Side-chain swaps in a minibinder against Natranaerobius Prp

Target, the ribosomal processing cysteine protease Prp: MIQVEVYRKKGKICGFKVEGHADYAREGEDIVCAAISALSLTGVFASEKLCNLSKQITQPEEGLLSLEMPTGLDEQQQQTYEIILETVIIGIYETAKNYPDYINIEDEGGEYSWN

Starting binder, 70 residues: NPYNEKIKKELIEALRKGFEFLKKEFGEEAMEKEEEAFDKKIEEVEKEENPLEAGIKLAKKLVEIVQKLQ

Predicted structure:
């Protein structure tokens, strides 16, 4: 089971974390992991190009992967980072829609979902 | 809006890099048909003025391609 935690402040996405590995025979697990990895790499490349961020810590193949809004961004950079995160997380939700037995998404939202 | 166009362009390019990861994972020859479909979707979303909507549409296409691979 792949576990996804979505972090929000005042309803706005500020990060997510992906853990685990699906134990489905090749067809679903490999496809789900590939989708999540591609989307995570999208987020890393976009944040580097649009927000002038250095490398993010990711480990998409074997375990913990996270993409979280860093401190020190100006207002325009924060809005841009939110667009990047929303694009990625919606792709993750789309993957989960067709593979509900392989992904659990925890996204309660609100101002206390991330501290 | 030139800033929104920059965001859209770079987000599309980032999604293309995500697709390049898939090509490495499944093999470039096996992905040839899927790459053509992805490129056509890029042409479509380039007309989208809202960068978030363009990004979402292309991200959904990326996921659709992965799901069609089995």
């Amino acid at each position: 089971m792949i576990q996804v935690e979505v972090y929000r402040k005042k309803g706005k996405i500020c990060g997510f974390k992906v853990e685990g590995h699906a134990d489905y025979a090749r067809e679903g697990e490999d496809i789900v992991c590939a989708a999540i990895s591609a989307l995570s790499l999208t987020g890393v490349f976009a944040s580097e190009k649009l927000c002038n961020l250095s490398k993010q810590i990711t480990q998409p193949e074997e375990g913990l992967l996270s993409l979280e809004m860093p401190t020190g961004l100006d207002e325009q950079q924060q809005q841009t980072y939110e667009i990047i995160l929303e694009t990625v997380i919606i792709g993750i939700y789309e993957t989960a829609k067709n593979y509900p037995d392989y992904i659990n998404i925890e996204d309660e939202g609100g101002e206390y979902s991330w501290n | 809006n030139p800033y929104n166009e920059k965001i859209k362009k770079e987000l599309i390019e980032a999604l293309r890099k995500g697709f390049e990861f898939l090509k490495k994972e499944f093999g470039e020859e096996a992905m040839e048909k899927e790459e053509e479909a992805f490129d056509k979707k890029i042409e479509e979303v380039e007309k989208e003025e809202n960068p978030l909507e363009a990004g979402i549409k292309l991200a959904k296409k990326l996921v659709e391609i992965v799901q069609k691979l089995q």

The site lay mainly on two helical stretches of the target, Ile31 to Leu50 and Gln76 to Asn98, which met helices 1 and 3 of the binder. All structures and binding changes described here were computed, not measured. Each design swapped binder residues in the parent sequence, meaning the best sequence up to that point.

(1) Tyr3→Lys/Gln67→Glu altered both ends of the binder. Tyr3 had touched target Gln76 and hydrogen-bonded to Thr80, while Gln67 had hydrogen-bonded to target Asn98 and touched Tyr99. The pair was a predicted setback. No reliable pose emerged, leaving the role of either hydrogen bond unresolved.

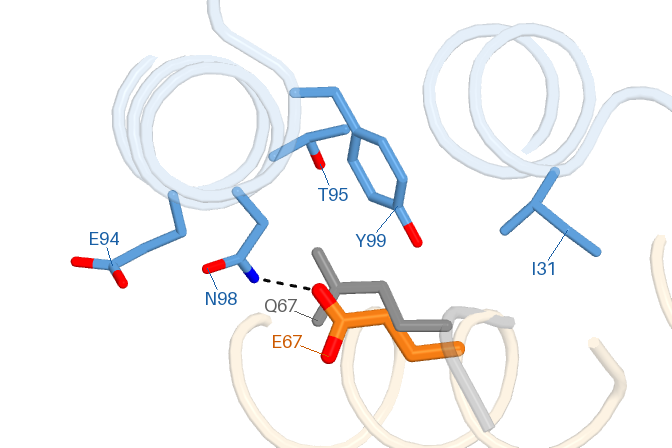
Gln67→Glu near target Asn98 and Tyr99, with the old side chain gray, the new one orange and target residues blue. Only one of the repeated predictions is pictured each time, with dashes for its possible hydrogen bonds; the text counts only contacts that most of the models share.

(2) Gly55→Arg/Val66→Met changed helix 3, where Gly55 had grazed target Thr87 and Val66 had rested on target Ile31 and Ala35. Predicted binding worsened sharply. The binder could not be placed with confidence; either longer side chain may have lacked room.

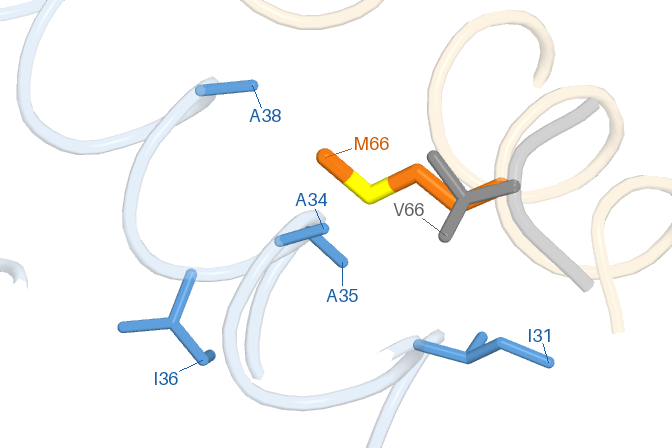
Val66→Met, overlaid on the parent's pose, near target Ile31 and Ala35.

(3) Ala14→Val replaced a helix 1 residue that sat against target Thr42, Phe45 and Ala46, with a backbone hydrogen bond to Thr42. The change was computed to destabilize binding. The pose was uncertain, but a branched side chain plausibly crowded this close approach between helices.

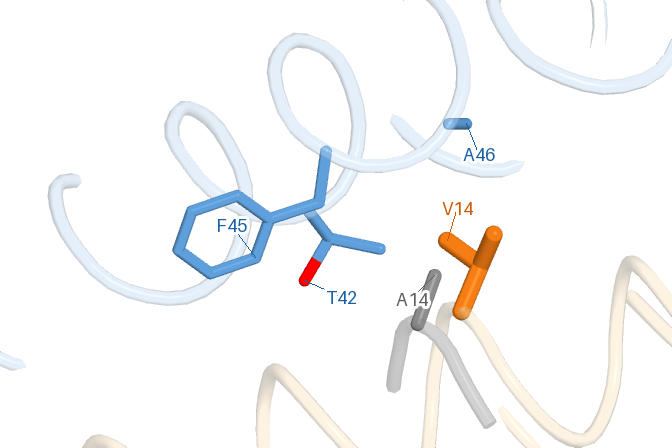
Ala14→Val beside target Thr42, Phe45 and Ala46.

(4) Leu52→Gln put an amide in helix 3 where leucine had contacted target Ile83. With this swap, the complex was expected to be less stable. No dependable structure resulted, though glutamine was probably a poorer partner for the nonpolar isoleucine.

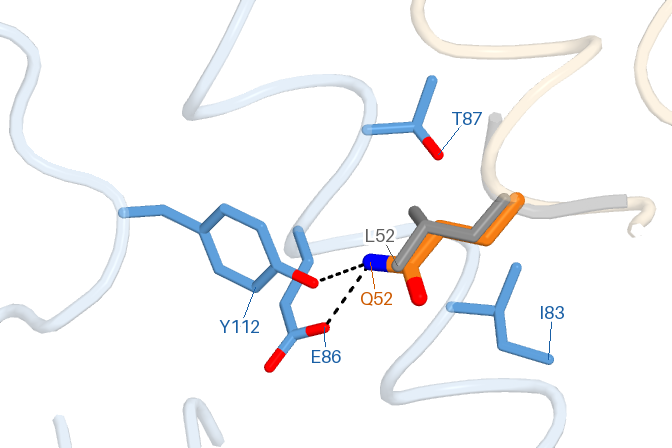
Leu52→Gln near target Ile83, Glu86 and Thr87.

(5) Tyr3→Ser/Leu15→Phe changed the loop tyrosine that met target Gln76 and Thr80, and a helix 1 leucine lying on target Thr42. Introduced into the parent sequence, the swaps greatly tightened predicted binding, and both were carried forward. Ser3 hydrogen-bonded to target Gln76, Phe15 reached both target Thr42 and Thr87, and binder Leu62 gained contact with target Ala38. The ring may have helped by spanning the two target helices, although neither swap was tested alone.

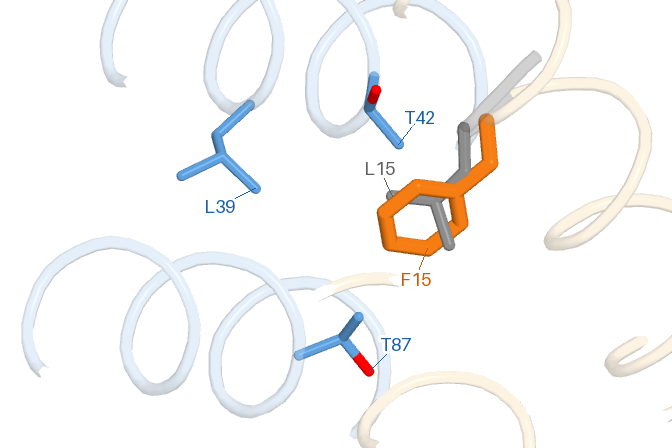
Leu15→Phe among target Leu39, Thr42 and Thr87.

(6) Ile7→Phe/Gln67→Lys replaced a helix 1 isoleucine nestled against target Leu50, Thr80 and Ile83, and the glutamine bonded to target Asn98. The modelled result was a large setback. With no trustworthy pose, crowding by the ring and loss of the amide both remained possible causes.

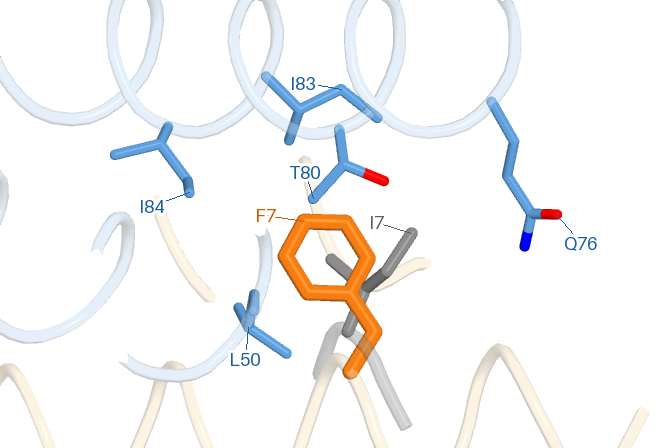
Ile7→Phe near target Leu50, Thr80 and Ile83.

(7) Phe21→Arg/Val66→Ile exchanged a helix 1 ring lying on target Ser37 and Ala38, and the valine on target Ile31 and Ala35. Computed binding worsened markedly. Ile66 kept the valine's partners, but Arg21 only skimmed the surface, and binder Leu62 lost target Ala38. This suggested that losing the flat, nonpolar ring mattered, without excluding a cost from Ile66.

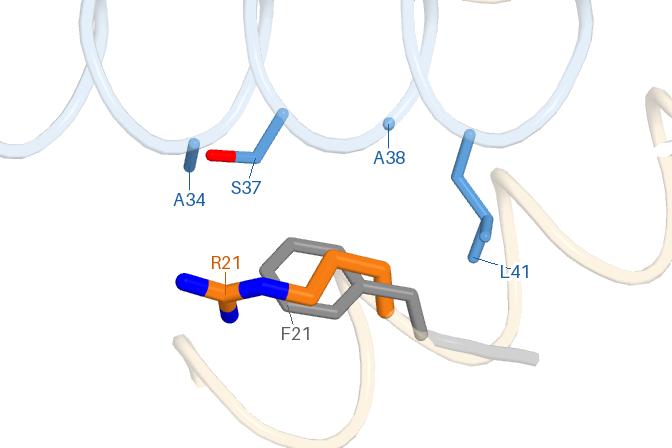
Phe21→Arg near target Ser37, Ala38 and Leu41.

(8) Leu11→Phe enlarged a helix 1 residue in light contact with target Ala46, Ile83, Ile84 and Thr87. The predicted effect on binding was strongly destabilizing. Phe11 pressed against all four, while binder Ile7 lost target Ile83. The ring may have acted as a wedge, gaining contact at the expense of neighboring packing.

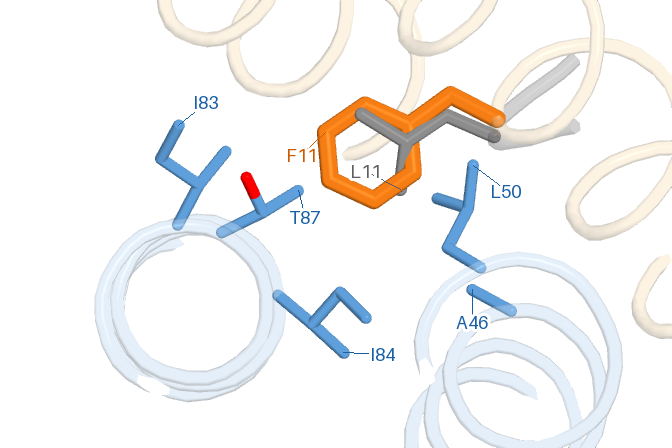
Leu11→Phe among target Ala46, Ile83, Ile84 and Thr87.

(9) Ala14→Ile again replaced the alanine facing target Thr42, Phe45 and Ala46. The resulting complex was expected to be far less stable. Its geometry was unresolved, but together with the valine result it implied little room for a branched side chain.

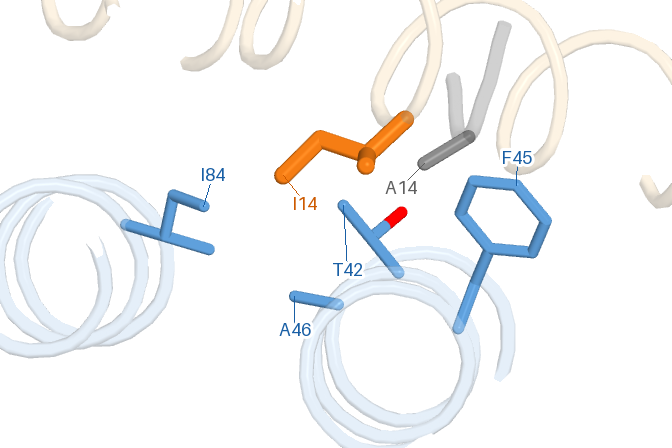
Ala14→Ile beside target Thr42, Phe45 and Ala46.

(10) Phe15→Gln/Leu62→Gln replaced the ring on target Thr42 and Thr87 and the helix 3 leucine on target Ala38 and Leu39. Together the swaps greatly loosened modelled binding. Gln15 retained only target Thr42 and Gln62 made marginal contact, although the backbone of binder Pro2 gained a hydrogen bond to target Gln76. Lost hydrophobic packing at the center probably outweighed that peripheral bond.

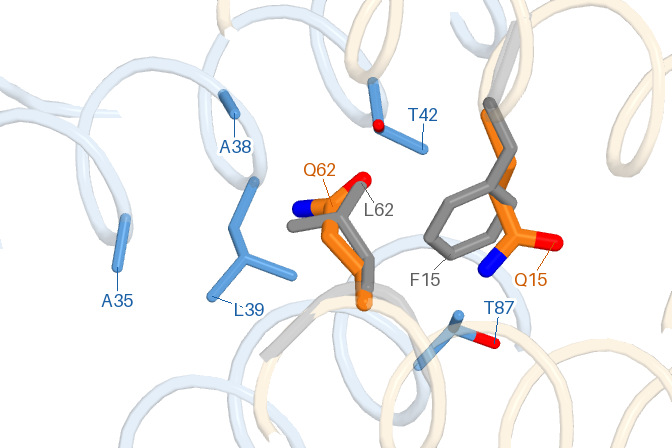
Phe15→Gln/Leu62→Gln near target Ala38, Leu39, Thr42 and Thr87.

(11) Ala59→Val/Lys60→Arg altered neighbors in helix 3. Ala59 had brushed target Leu39, Thr87 and Gly91, and Lys60 had formed a salt bridge with target Glu94. The prediction was a major setback. No credible pose was obtained; because charge was conserved, size or shape was the likelier cause.

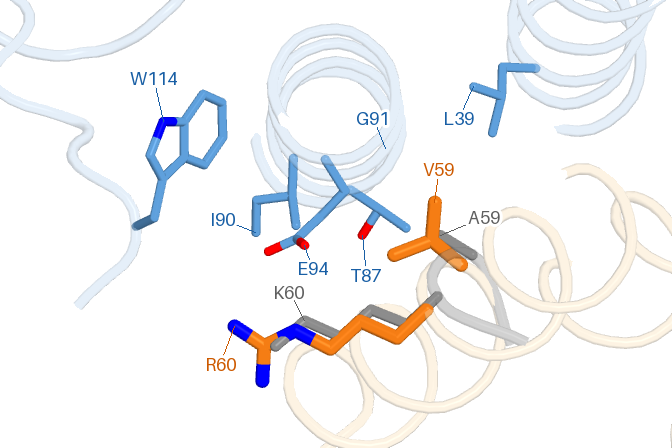
Ala59→Val/Lys60→Arg near target Leu39, Thr87, Gly91 and Glu94.

(12) Glu13→Gln/Lys60→Arg neutralized a helix 1 glutamate that scarcely reached target Phe45 and again replaced the lysine paired with target Glu94. Predicted binding worsened substantially. The placement was unreliable. Arg60 was common to this design and the preceding one, which cast suspicion on it without isolating its effect.

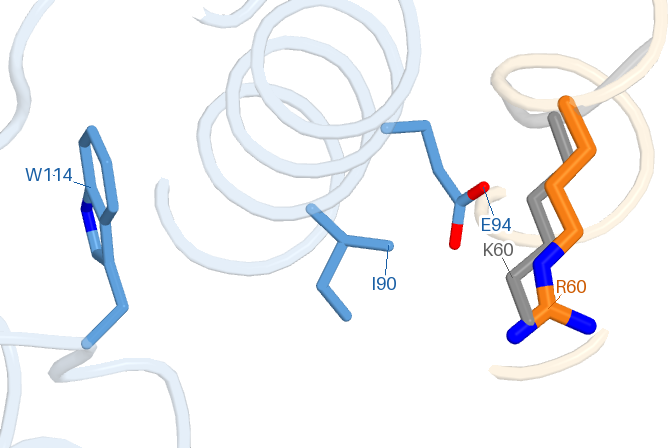
Lys60→Arg near target Ile90, Glu94 and Trp114.

(13) Phe15→Trp/Gln70→Leu changed the ring between target Thr42 and Thr87, and the terminal glutamine that touched target Ile31 and hydrogen-bonded to Tyr99. The pair was computed to be highly destabilizing for binding. New contacts could not be assigned, but an oversized indole or the missing hydrogen bond could have contributed.

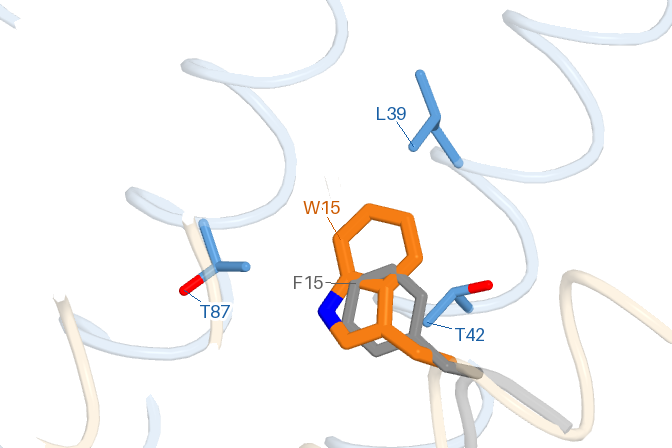
Phe15→Trp among target Leu39, Thr42 and Thr87.

(14) Lys60→Tyr replaced only the salt-bridge partner of target Glu94. With tyrosine there, the complex was predicted to be much less stable. The ring lay against target Ile90 and Glu94, but this packing apparently could not make up for the lost charge pair.

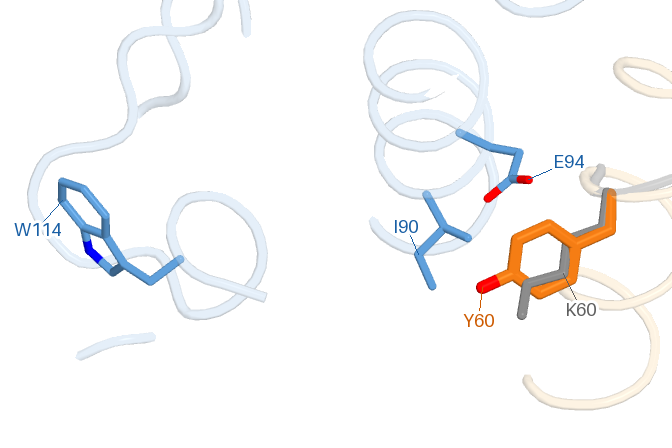
Lys60→Tyr beside target Ile90 and Glu94.

(15) Leu22→Lys/Gln67→Glu replaced a helix 1 leucine covering target Ala34 and Ala38, and the glutamine bonded to target Asn98. These swaps severely weakened predicted binding. No pose was well supported, though burying a lysine charge against two alanines would probably be costly.

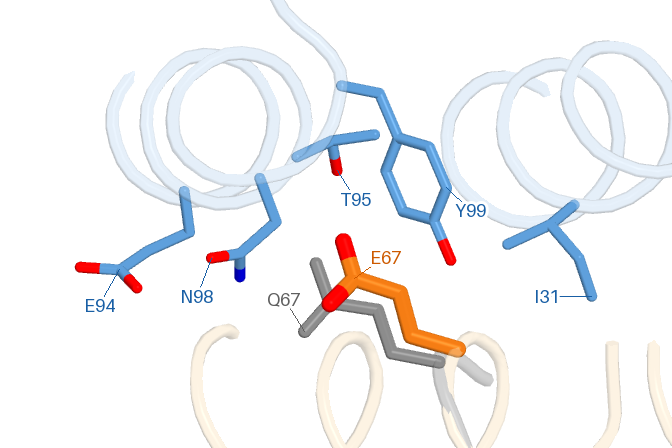
Gln67→Glu, overlaid on the parent's pose, near target Asn98 and Tyr99.

(16) Gly18→Ala/Gln67→Glu added a methyl group where helix 1 lightly met target Ala38, Leu41 and Thr42, and again changed the partner of target Asn98. This was a large computed setback. The structure was uncertain. The methyl may have held the helices apart, but every design containing Glu67 had fared poorly, so the effects could not be separated.

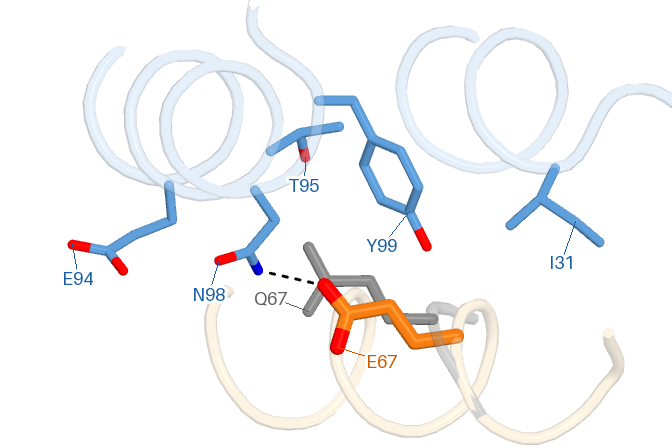
Gln67→Glu near target Glu94, Asn98 and Tyr99.

(17) Leu52→Lys replaced a leucine that now contacted both target Ile83 and Glu86. Predicted binding improved, and this design became the parent sequence. Lys52 kept both partners. Elsewhere, binder Phe26 gained target Glu29 and Ile31, binder Gln70 hydrogen-bonded to target Tyr24, and binder Gln67 lost target Tyr99. Unlike the glutamine tried in the earlier parent, lysine may have offered both a long aliphatic stem to the isoleucine and a complementary charge to the glutamate, although no salt bridge was seen.

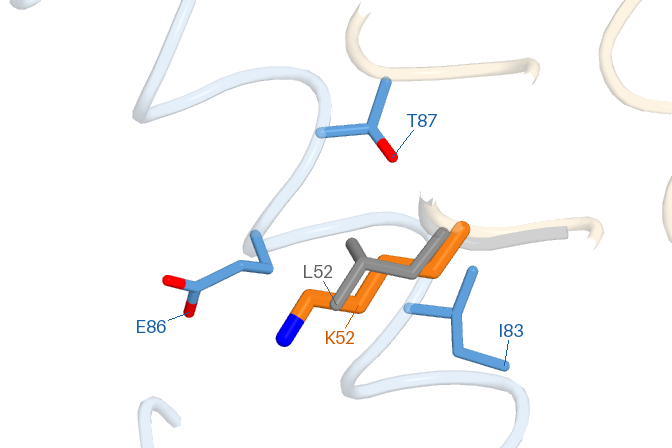
Leu52→Lys near target Ile83, Glu86 and Thr87.

(18) Glu10→Tyr/Gly55→Asn changed a helix 1 glutamate resting on target Leu50 and the glycine near target Thr87. The modelled effect on binding was strongly destabilizing. Tyr10 contacted target Lys49 and Leu50, and Asn55 hydrogen-bonded to target Thr87. However, binder Ile7 lost target Leu50 and Thr80, and binder Lys52 lost target Glu86, suggesting that the added bulk displaced existing contacts.

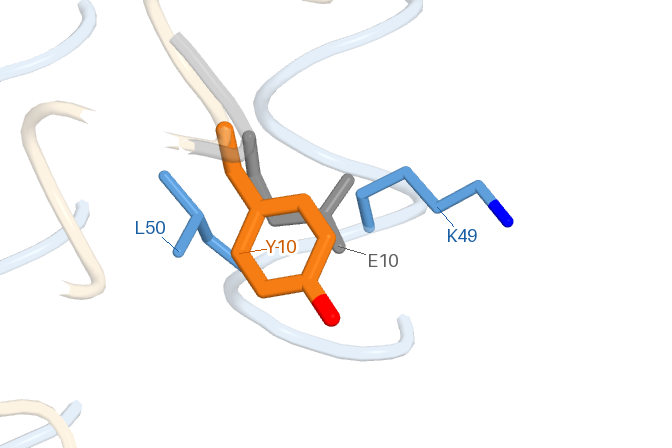
Glu10→Tyr beside target Lys49 and Leu50.

(19) Glu10→Trp/Gln67→Tyr put aromatic rings in place of the partners of target Leu50 and Asn98, respectively. The complex was expected to be less stable. Trp10 touched target Leu50 and Thr80, and Tyr67 met target Asn98 and Tyr99 without the hydrogen bond. Binder Glu13 gained a salt bridge to target Lys49, but binder Ile7 lost target Leu50 and binder Phe26 lost target Glu29. As in the preceding design, a ring at position 10 may have competed with Ile7.

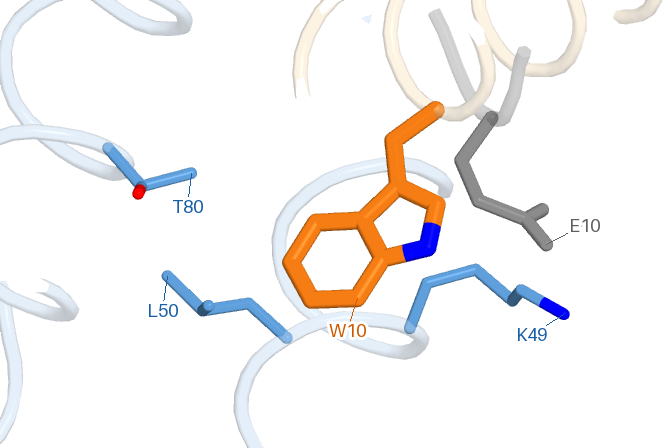
Glu10→Trp near target Lys49, Leu50 and Thr80.

The best sequence overall was design 17, carrying Tyr3→Ser/Leu15→Phe/Leu52→Lys: NPSNEKIKKELIEAFRKGFEFLKKEFGEEAMEKEEEAFDKKIEEVEKEENPKEAGIKLAKKLVEIVQKLQ

Its predicted binding was far better than that of the starting binder, and its interface was modelled with confidence.

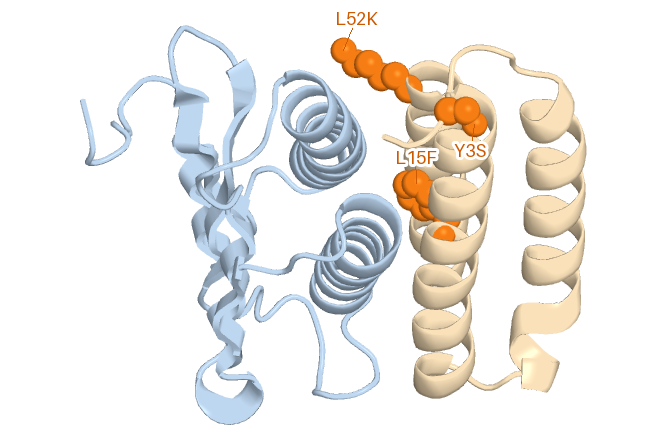
The final complex, with the target pale blue, the binder pale orange and side chains that differ from the start as orange spheres.

Overall, the predictions favored a closely fitted hydrophobic center. On binder helix 1, Phe15 spanned target Thr42 and Thr87, Ile7 met target Leu50 and Thr80, and Phe21, Leu22 and Phe26 covered the target surface from Glu29 to Leu41. Binder helix 3 added nonpolar packing through Ile56, Leu62, Val63 and Val66. Around this center, the favored binder residues were polar: Lys52 beside target Ile83 and Glu86, Lys60 beside target Glu94, and Gln67 and Gln70 hydrogen-bonded to target Asn98 and Tyr24, respectively.

Single swaps in the binder showed predicted preferences for alanine over branched residues at position 14, leucine over phenylalanine at 11, lysine over tyrosine at 60, and lysine over leucine at 52, where glutamine was unfavorable. Paired swaps argued less firmly against enlarging Gly18, Gly55 or Ala59, and against polar residues at 15, 21, 22 or 62, arginine at 60 and aromatic rings at 10. Added bulk was disfavored wherever its new contacts came at the expense of existing packing.